Biochemist: The target is a TGS domain-containing protein, possibly just one domain of it: MRQSIFHFLDIIRTYSKVPGKKPEFNNPFALKKGTTVSEMARAVHKDFVEKFKYARVWRKDSLYQGQSVNRDFVLEDGDVVELHI

The starting design is a 92-residue minibinder: SEKILELVEKFISLVKRTVENQGKDEDLVLALQTQQSDAMAQILETAGEEGVFQEAISLLRELANSKNPYEAQEASFLISLLEEDEEKAANQ

Structure prediction before any mutation:
């Protein structure tokens, strides 16, 4: 069984941005496939899960960028996430 | 109330301007989305202060039914936040 390959393939990279600012591509978050916005907020800082109101998401090939999403929104590789606290 | 009407109309205008400028002027879209988020916060605050959750929700329904996916998503999301706050207030 190639557990290392499956584990490696289960990882996505996401990025954060501050409201009104451009994305911070130098600081990727390595997350499990299937991770939600609220779980990413915990990875950014534990206090953000409690303070989390909503997020905006930029996703490759989306017709419209920066849509508001709830805490249960599932992230994909390359997503840029703006947390609103 | 007149305040909630003005705020929701501002939100709707900002959403439509964001759609109009997507893919054309990144700096303008960034500013519009920031103003859109500020309007959302003001709507939630005012609805809670004045107890006008259903009025705000009613005003947003047409935009929530828009054929434009961004308009529909932004309005529907704000409606969901208003419904959450209304439920919380009712349990107090």
């Amino acid at each position: 069984m190639r557990q290392s390959i499956f584990h490696f393939l289960d990882i996505i990279r996401t990025y954060s941005k501050v409201p009104g600012k451009k994305p911070e591509f130098n600081n990727p978050f390595a997350l499990k496939k299937g991770t939600t916005v609220s779980e990413m907020a915990r990875a950014v800082h534990k206090d953000f899960v409690e303070k989390f109101k909503y997020a905006r998401v930029w996703r490759k090939d989306s017709l419209y960028q920066g849509q508001s999403v709830n805490r249960d929104f599932v992230l994909e590789d390359g997503d840029v996430v703006e947390l609103h606290i | 109330s007149e305040k909630i009407l003005e705020l929701v109309e501002k939100f709707i205008s900002l959403v439509k301007r964001t759609v109009e400028n997507q893919g054309k002027d990144e700096d303008l879209v960034l500013a519009l989305q920031t103003q859109q988020s500020d309007a959302m916060a003001q709507i939630l605050e005012t609805a809670g202060e004045e107890g006008v959750f259903q009025e705000a929700i009613s005003l947003l329904r047409e935009l929530a039914n828009s054929k434009n996916p961004y308009e529909a998503q932004e309005a529907s999301f704000l409606i969901s936040l208003l419904e959450e706050d209304e439920e919380k207030a009712a349990n107090q």

How does it sit?

Structural biologist: Every structure and binding outcome here comes from computation rather than measurement. The binder lays helices 2 and 4 against the target's strands, around Tyr54, Arg56 and Ser68. Its helix 1 and nearby loops help surround the target's Tyr64.

Biochemist: The first step makes K16Q, Q36A and D85E in the binder. Only Gln36 touches the target, grazing Arg56. Is the variant a stronger binder or a weaker one?

Structural biologist: Neither; it is predicted to bind equivalently. Ala36 still grazes Arg56 and the other two make no lasting contact, so the start remains our working design.

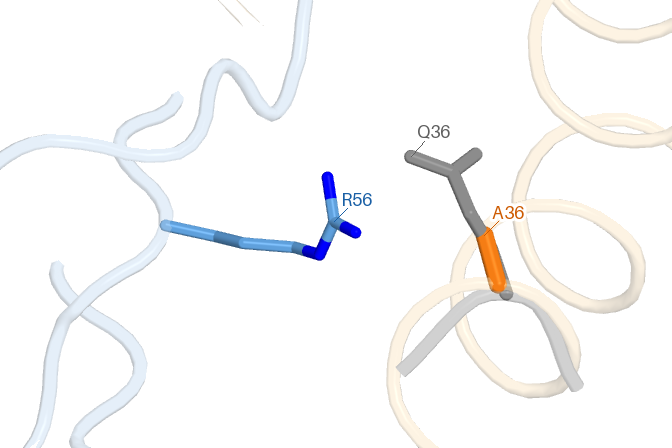
Q36A beside target Arg56, with the old side chain gray, the new one orange and target residues blue. In every panel, a dashed line is a polar contact in that particular model; a bond that most other predictions lack is treated as absent in the text.

Biochemist: Gln33, in helix 2, hydrogen-bonds to the target backbone at Gln65 and Gly66. Briefly: Q33R and binding?

Structural biologist: Impairs it in the prediction, so it is dropped. No reliable pose emerges. Arginine may be too long for those backbone bonds, and it brings positive charge near the target's Arg56.

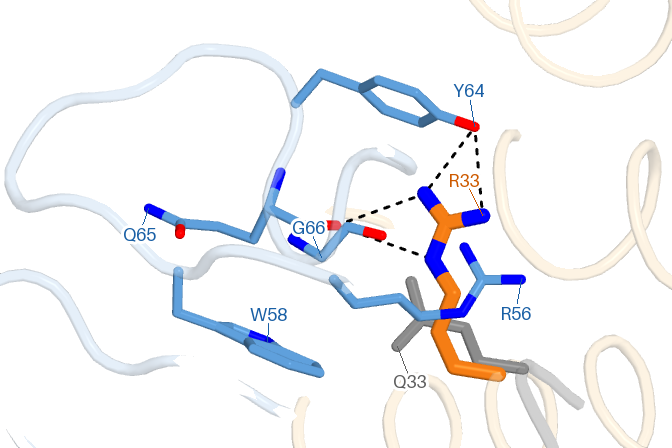
Q33R with target Arg56, Trp58, Tyr64, Gln65 and Gly66.

Biochemist: Ser37, a turn further along, hydrogen-bonds to the target's Tyr54 and Arg56. How does binding shift, if at all, with S37D?

Structural biologist: Predicted binding shifts upward, and this becomes the working design. Asp37 keeps the Tyr54 bond, forms a salt bridge with Arg56 and rests against the target's His84. The charge pairing apparently outweighs repulsion from the target's nearby Glu82.

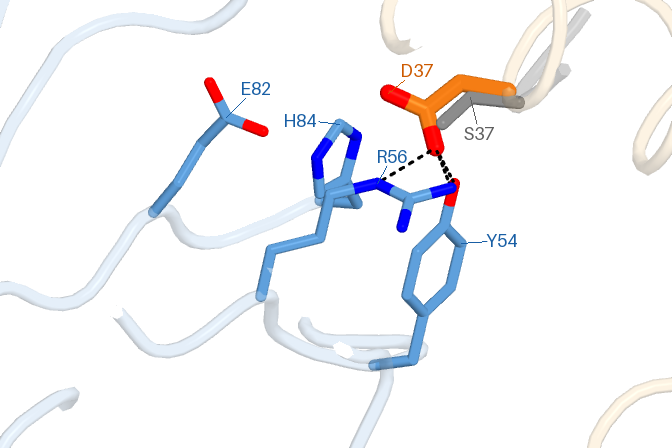
S37D with target Tyr54, Arg56, Glu82 and His84.

Biochemist: Glu49, also in helix 2, has no lasting contact. Is E49Q stronger or weaker than the working design?

Structural biologist: Neither, by prediction, and it isn't kept. Gln49 also stays clear of the target. The binder's Gln33 picks up a bond to the target's Gly66 backbone, without evident benefit.

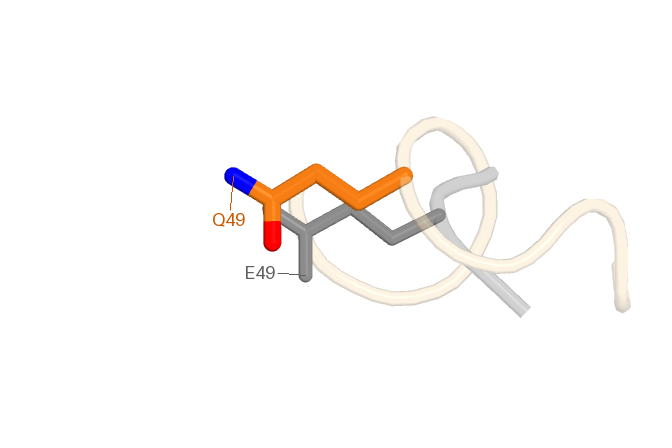
E49Q, with no target residue close enough to draw.

Biochemist: Asp37 engages the target's Tyr54, Arg56 and His84. What does D37T do to binding?

Structural biologist: Impairs predicted binding severely, leaving no dependable pose, so Asp37 stays. Lost charge can hardly be the whole reason, since serine was accommodated. Threonine's branched side chain may fit this helical site poorly.

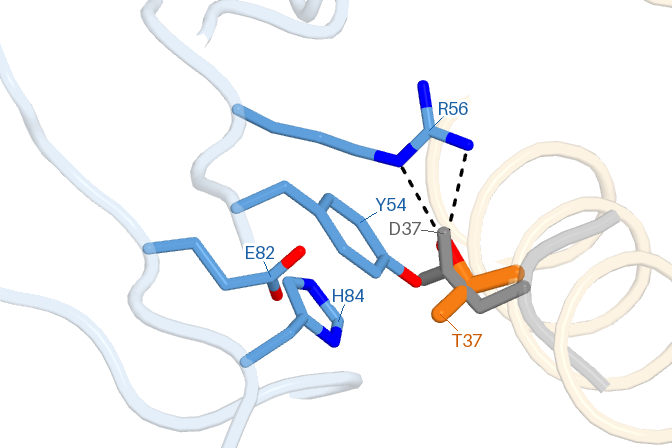
D37T with target Tyr54, Arg56, Glu82 and His84.

Biochemist: Next come E6Q, A39V and F77V. Glu6 and Ala39 are off the interface, while Phe77, in helix 4, lies against the target's Tyr54, Ser68, Val69 and Asn70. Does binding shift?

Structural biologist: It shifts sharply upward in the model, and all three enter the working design. Val77 keeps those contacts except Asn70, and Gln6 and Val39 make none. The binder's Gln33 now nestles against the target's Arg56 and Gly66, bonding to the latter's backbone. A smaller residue at 77 may let the helices seat better, but no edit can be credited alone.

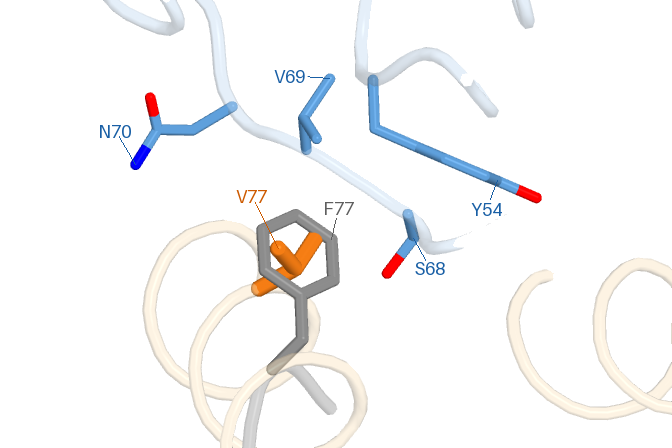
F77V with target Tyr54, Ser68, Val69 and Asn70.

Biochemist: Now Q22E, Q36E and P69D. Gln22, in a loop, and Pro69, in helix 4, touch the target's Tyr64 and bond to its Gln65 backbone and Gln67, respectively. Gln36 now hydrogen-bonds to its Arg56. Stronger or weaker?

Structural biologist: Neither; computed binding is comparable, and none is adopted. Glu36 forms a salt bridge with Arg56, Glu22 retains only the Tyr64 contact, and Asp69 just brushes Gln67. Gains and losses may cancel, or all may be minor.

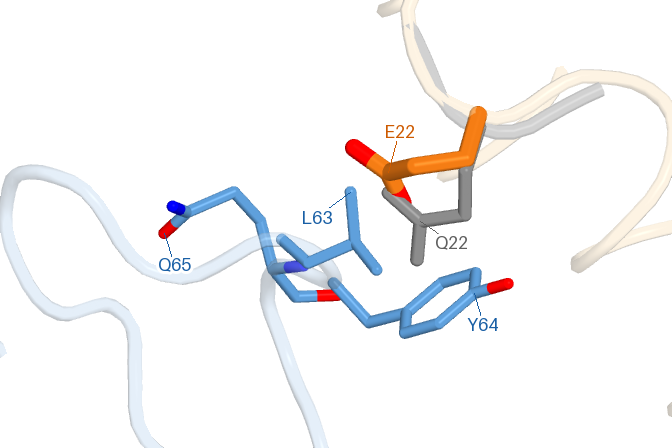
Q22E with target Leu63, Tyr64 and Gln65.

Biochemist: Glu74, in helix 4, pairs with the target's Arg56 and hydrogen-bonds to both backbone and side chain of its Ser68. Briefly: E74R and binding?

Structural biologist: Impairs it badly, the prediction says, and Glu74 stays. The complex has no trustworthy pose. Reversing the charge probably turns attraction to Arg56 into repulsion and sacrifices the Ser68 bonds.

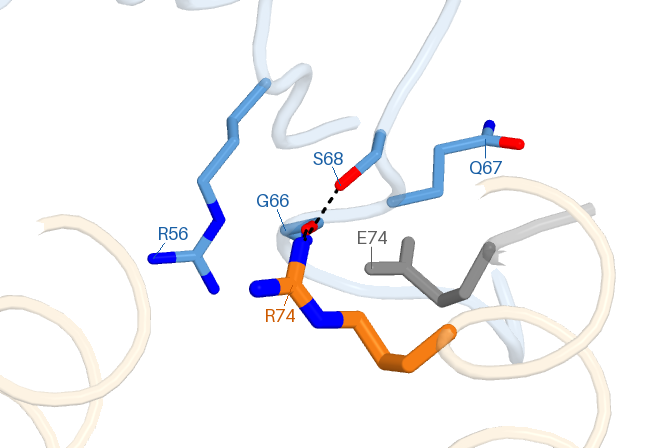
E74R with target Arg56, Gly66, Gln67 and Ser68.

Biochemist: Tyr70, in the same helix, leans on the target's Tyr64 and Gln67. Can you tell me how binding shifts with Y70W?

Structural biologist: It isn't predicted to shift, so Tyr70 stays. Trp70 meets the target's Leu63 and Tyr64, and the binder's Glu74 gains a bond to Gln67, but its Asn68 and Pro69 lose hold of Tyr64. That looks like an even trade.

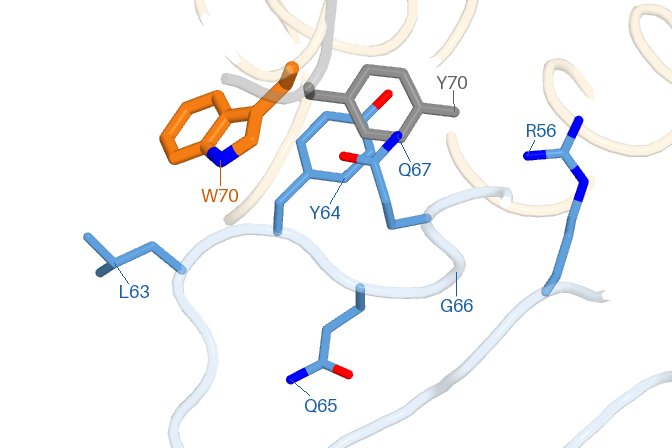
Y70W with target Arg56, Leu63, Tyr64, Gln65, Gly66 and Gln67.

Biochemist: Back to Asp37, set against the target's Tyr54, Arg56 and His84. Which describes D37Y, stronger or weaker?

Structural biologist: A far weaker binder in the prediction, without a credible pose, and it is discarded. The ring cannot form the salt bridge and probably crowds a site that accepts serine and aspartate.

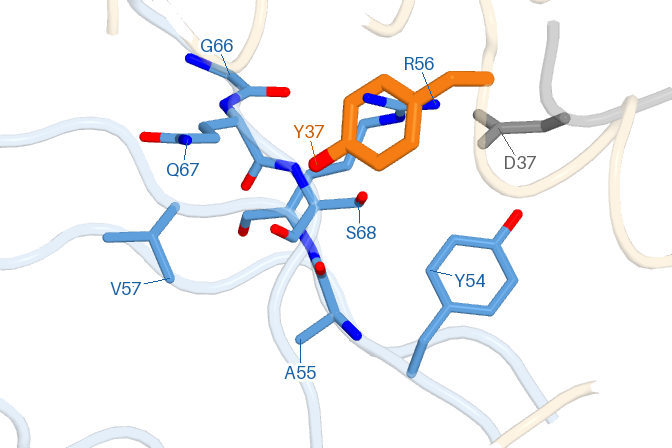
D37Y laid onto the earlier design's pose, with target residues including Tyr54, Arg56 and Ser68.

Biochemist: Val77 sits against the target's Tyr54, Ser68 and Val69. V77A and binding?

Structural biologist: Impairs it, as modelled, so valine stays. Ala77 only skims Ser68. The binder also loses Gln36's bond to target Arg56 and Glu84's salt bridge to target Arg71. Alanine seems too small to fill this patch.

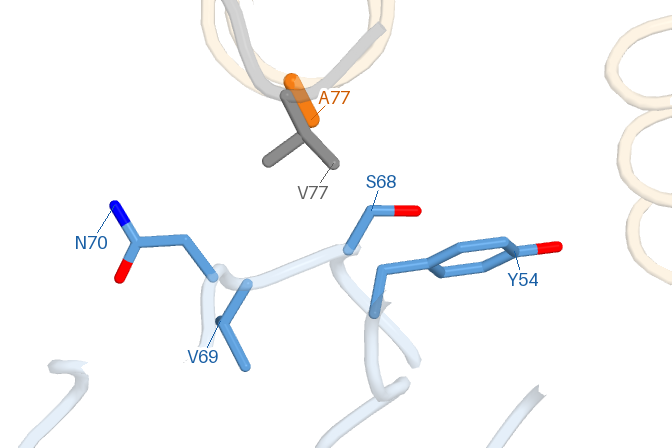
V77A with target Tyr54, Ser68, Val69 and Asn70.

Biochemist: Gln22 touches the target's Tyr64 and bonds to its Gln65 backbone. How does binding shift, if at all, with Q22E alone?

Structural biologist: Predicted binding holds level, and the edit isn't kept. Glu22 stays against Tyr64 but loses the backbone bond, and the binder's Gln36 lets go of target Arg56. Neither bond appears essential.

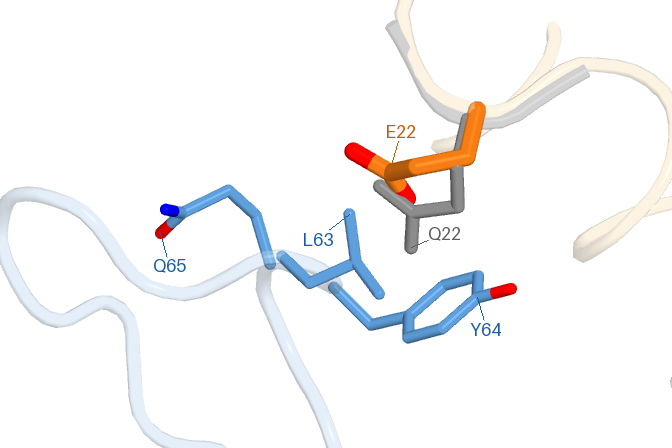
Q22E with target Leu63, Tyr64 and Gln65.

Biochemist: Then V19A, Q36Y and Q73I. Val19, in helix 1, touches the target's Tyr64, and Gln36 bonds to its Arg56. Gln73, in helix 4, meets its Gln67 and bonds to its Ser68 backbone. Stronger or weaker?

Structural biologist: A weaker binder by prediction, so we keep the working design. Tyr36 bonds to and lies along Arg56, but Ala19 loses Tyr64 and Ile73 retains only Gln67. The binder's Asn68, Val77 and Glu84 also shed contacts. Lost packing and isoleucine's nonpolar side chain are plausible causes, though inseparable here.

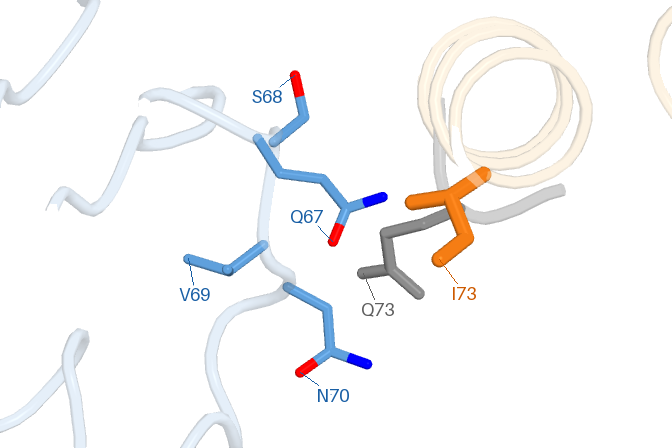
Q73I with target Gln67, Ser68, Val69 and Asn70.

Biochemist: Gln22 lies by the target's Tyr64 and Gln65, while Asp37 and Glu74 both pair with its Arg56. Briefly: Q22F, D37E and E74S together?

Structural biologist: They impair predicted binding greatly and are set aside. Phe22 reaches the target's Leu63 and Tyr64. Glu37 keeps the salt bridge but loses target Tyr54 and His84, Ser74 disengages, and the binder's Leu30 and Gln33 lose packing. The thinner network around Arg56 is my suspect, though no edit is isolated.

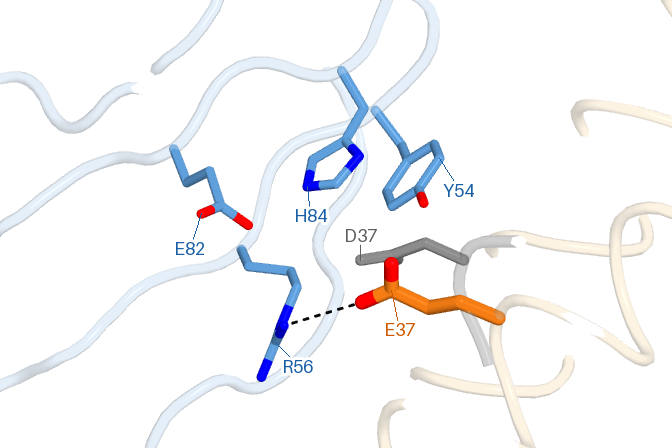
D37E with target Tyr54, Arg56, Glu82 and His84.

Biochemist: Gln22 again, with its hold on the target's Tyr64 and Gln65 backbone. Does Q22S shift binding?

Structural biologist: The model shows no real shift, so Gln22 stays. Ser22 touches Tyr64 without the backbone bond, again suggesting that bond is dispensable.

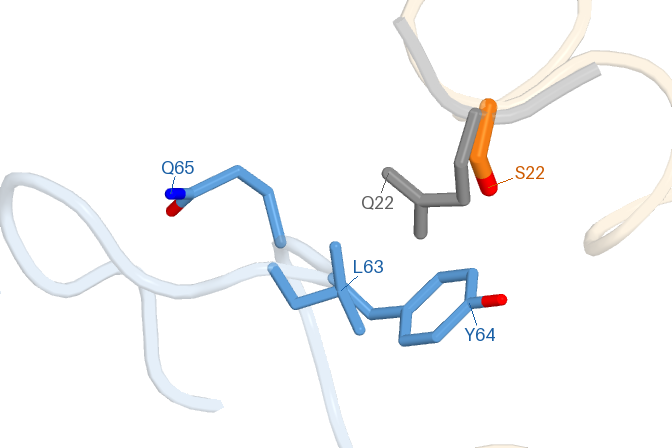
Q22S with target Leu63, Tyr64 and Gln65.

Biochemist: Now Q33D, E74W and V77H. Gln33 meets the target's Arg56, Gln65 and Gly66, Glu74 its Arg56 and Ser68, and Val77 its Tyr54, Ser68 and Val69. Stronger or weaker?

Structural biologist: Predicted to be much weaker, and not adopted. Asp33 pairs with Arg56 but loses the Gln65 and Gly66 bonds. Trp74 spreads over the target's Tyr54, Arg56, Gln67 and Ser68 and bonds to the Gly66 backbone, while His77 misses Val69. The binder's Leu30 leaves target Trp58, and its Leu81 leaves Tyr54. The new contacts apparently cannot replace the original fit.

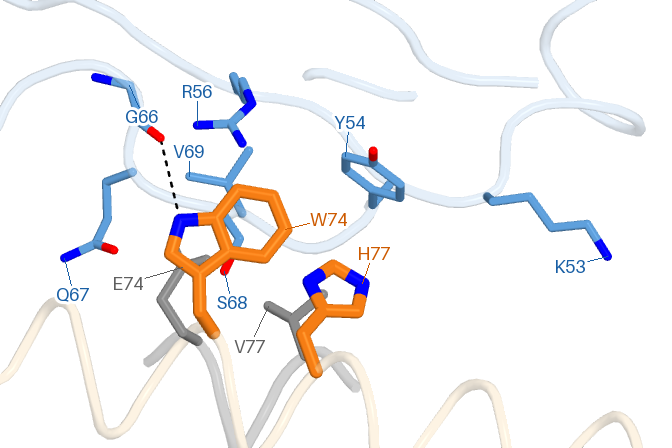
E74W and V77H with target residues including Tyr54, Arg56, Ser68 and Val69.

Biochemist: Gln36 bonds to the target's Arg56, Pro69 meets its Tyr64 and Gln67, and Val77 its Tyr54, Ser68 and Val69. What do Q36E, P69E and V77I do to binding?

Structural biologist: Impair it heavily in the prediction, with no settled pose, so none is kept. Q36E was tolerated earlier alongside an acid at 69, which casts some suspicion on isoleucine. Yet the larger phenylalanine was accommodated at 77, so size alone doesn't explain it.

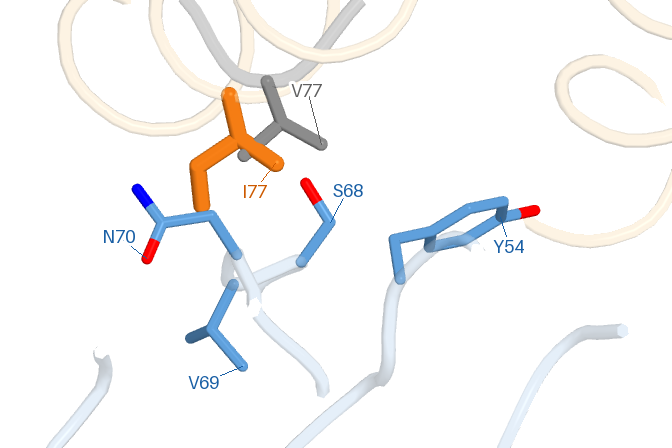
V77I laid onto the earlier design's pose, with target Tyr54, Ser68, Val69 and Asn70.

Biochemist: Next, D37E, Y70G and V77R. Asp37 pairs with the target's Arg56, Tyr70 covers its Tyr64 and Gln67, and Val77 meets its Tyr54, Ser68 and Val69. Which way does binding shift, if any?

Structural biologist: Steeply downward, as computed, and the working design stands. No pose is convincing. Glutamate lengthens the acid, glycine removes a ring and may loosen the helix, and arginine puts charge where valine packed. Any could contribute.

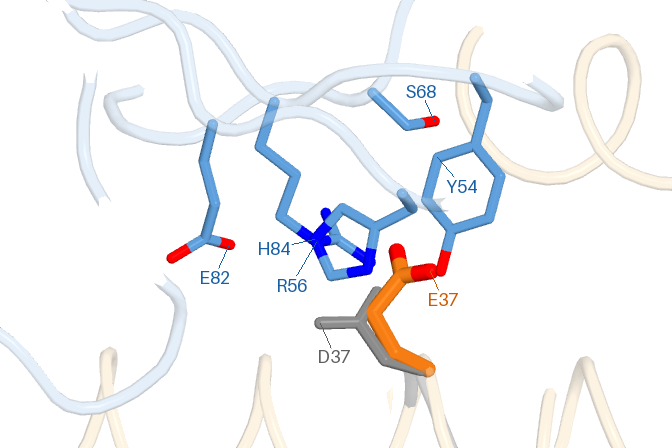
D37E laid onto the earlier design's pose, with target Tyr54, Arg56, Ser68, Glu82 and His84.

Biochemist: Consider D37W, P69H and E74D. Asp37 and Glu74 share the target's Arg56, and Pro69 touches its Tyr64 and Gln67. A stronger binder or a weaker one?

Structural biologist: A far weaker one by prediction, with no pose to rely on, and it is dropped. Tryptophan may crowd position 37, as tyrosine seemed to, and Asp74 may fall short of Arg56 and Ser68. Their effects can't be separated from that of P69H.

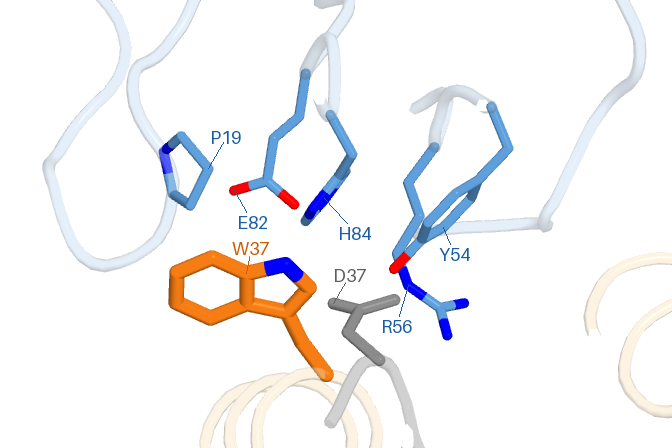
D37W with target Pro19, Tyr54, Arg56, Glu82 and His84.

Biochemist: Which design comes out best overall?

Structural biologist: The one carrying E6Q, S37D, A39V and F77V. It is predicted to bind far better than the start, with a confidently modelled interface.

Its sequence is: SEKILQLVEKFISLVKRTVENQGKDEDLVLALQTQQDDVMAQILETAGEEGVFQEAISLLRELANSKNPYEAQEASVLISLLEEDEEKAANQ

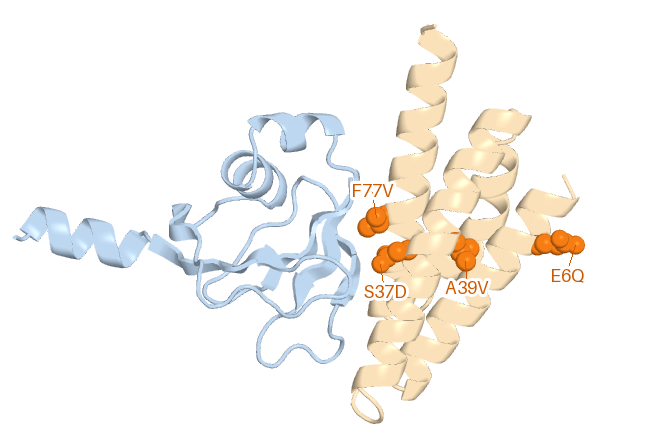
The final complex, with the target pale blue, the binder pale orange and side chains that differ from the start as orange spheres.

Biochemist: So what does this target want from a binder?

Structural biologist: The predictions favor two acids on the target's Arg56: aspartate at binder position 37, also reaching Tyr54 and His84, and glutamate at 74, also bonding to Ser68. They favor glutamine at 33 against the target's Gln65 and Gly66 backbone, and valine at 77 against its Tyr54, Ser68 and Val69. Binder Val19 and Gln73 look worth keeping, though they were only changed together. Position 70 accepts tyrosine or tryptophan beside target Tyr64, while 22 and 36 tolerate some variety.

The predictions argue against arginine at 33 or 74, threonine or a large ring at 37, and alanine at 77. Extra bulk or another salt bridge is not expected to help if it comes at the expense of the fit around the target's Arg56 and Ser68.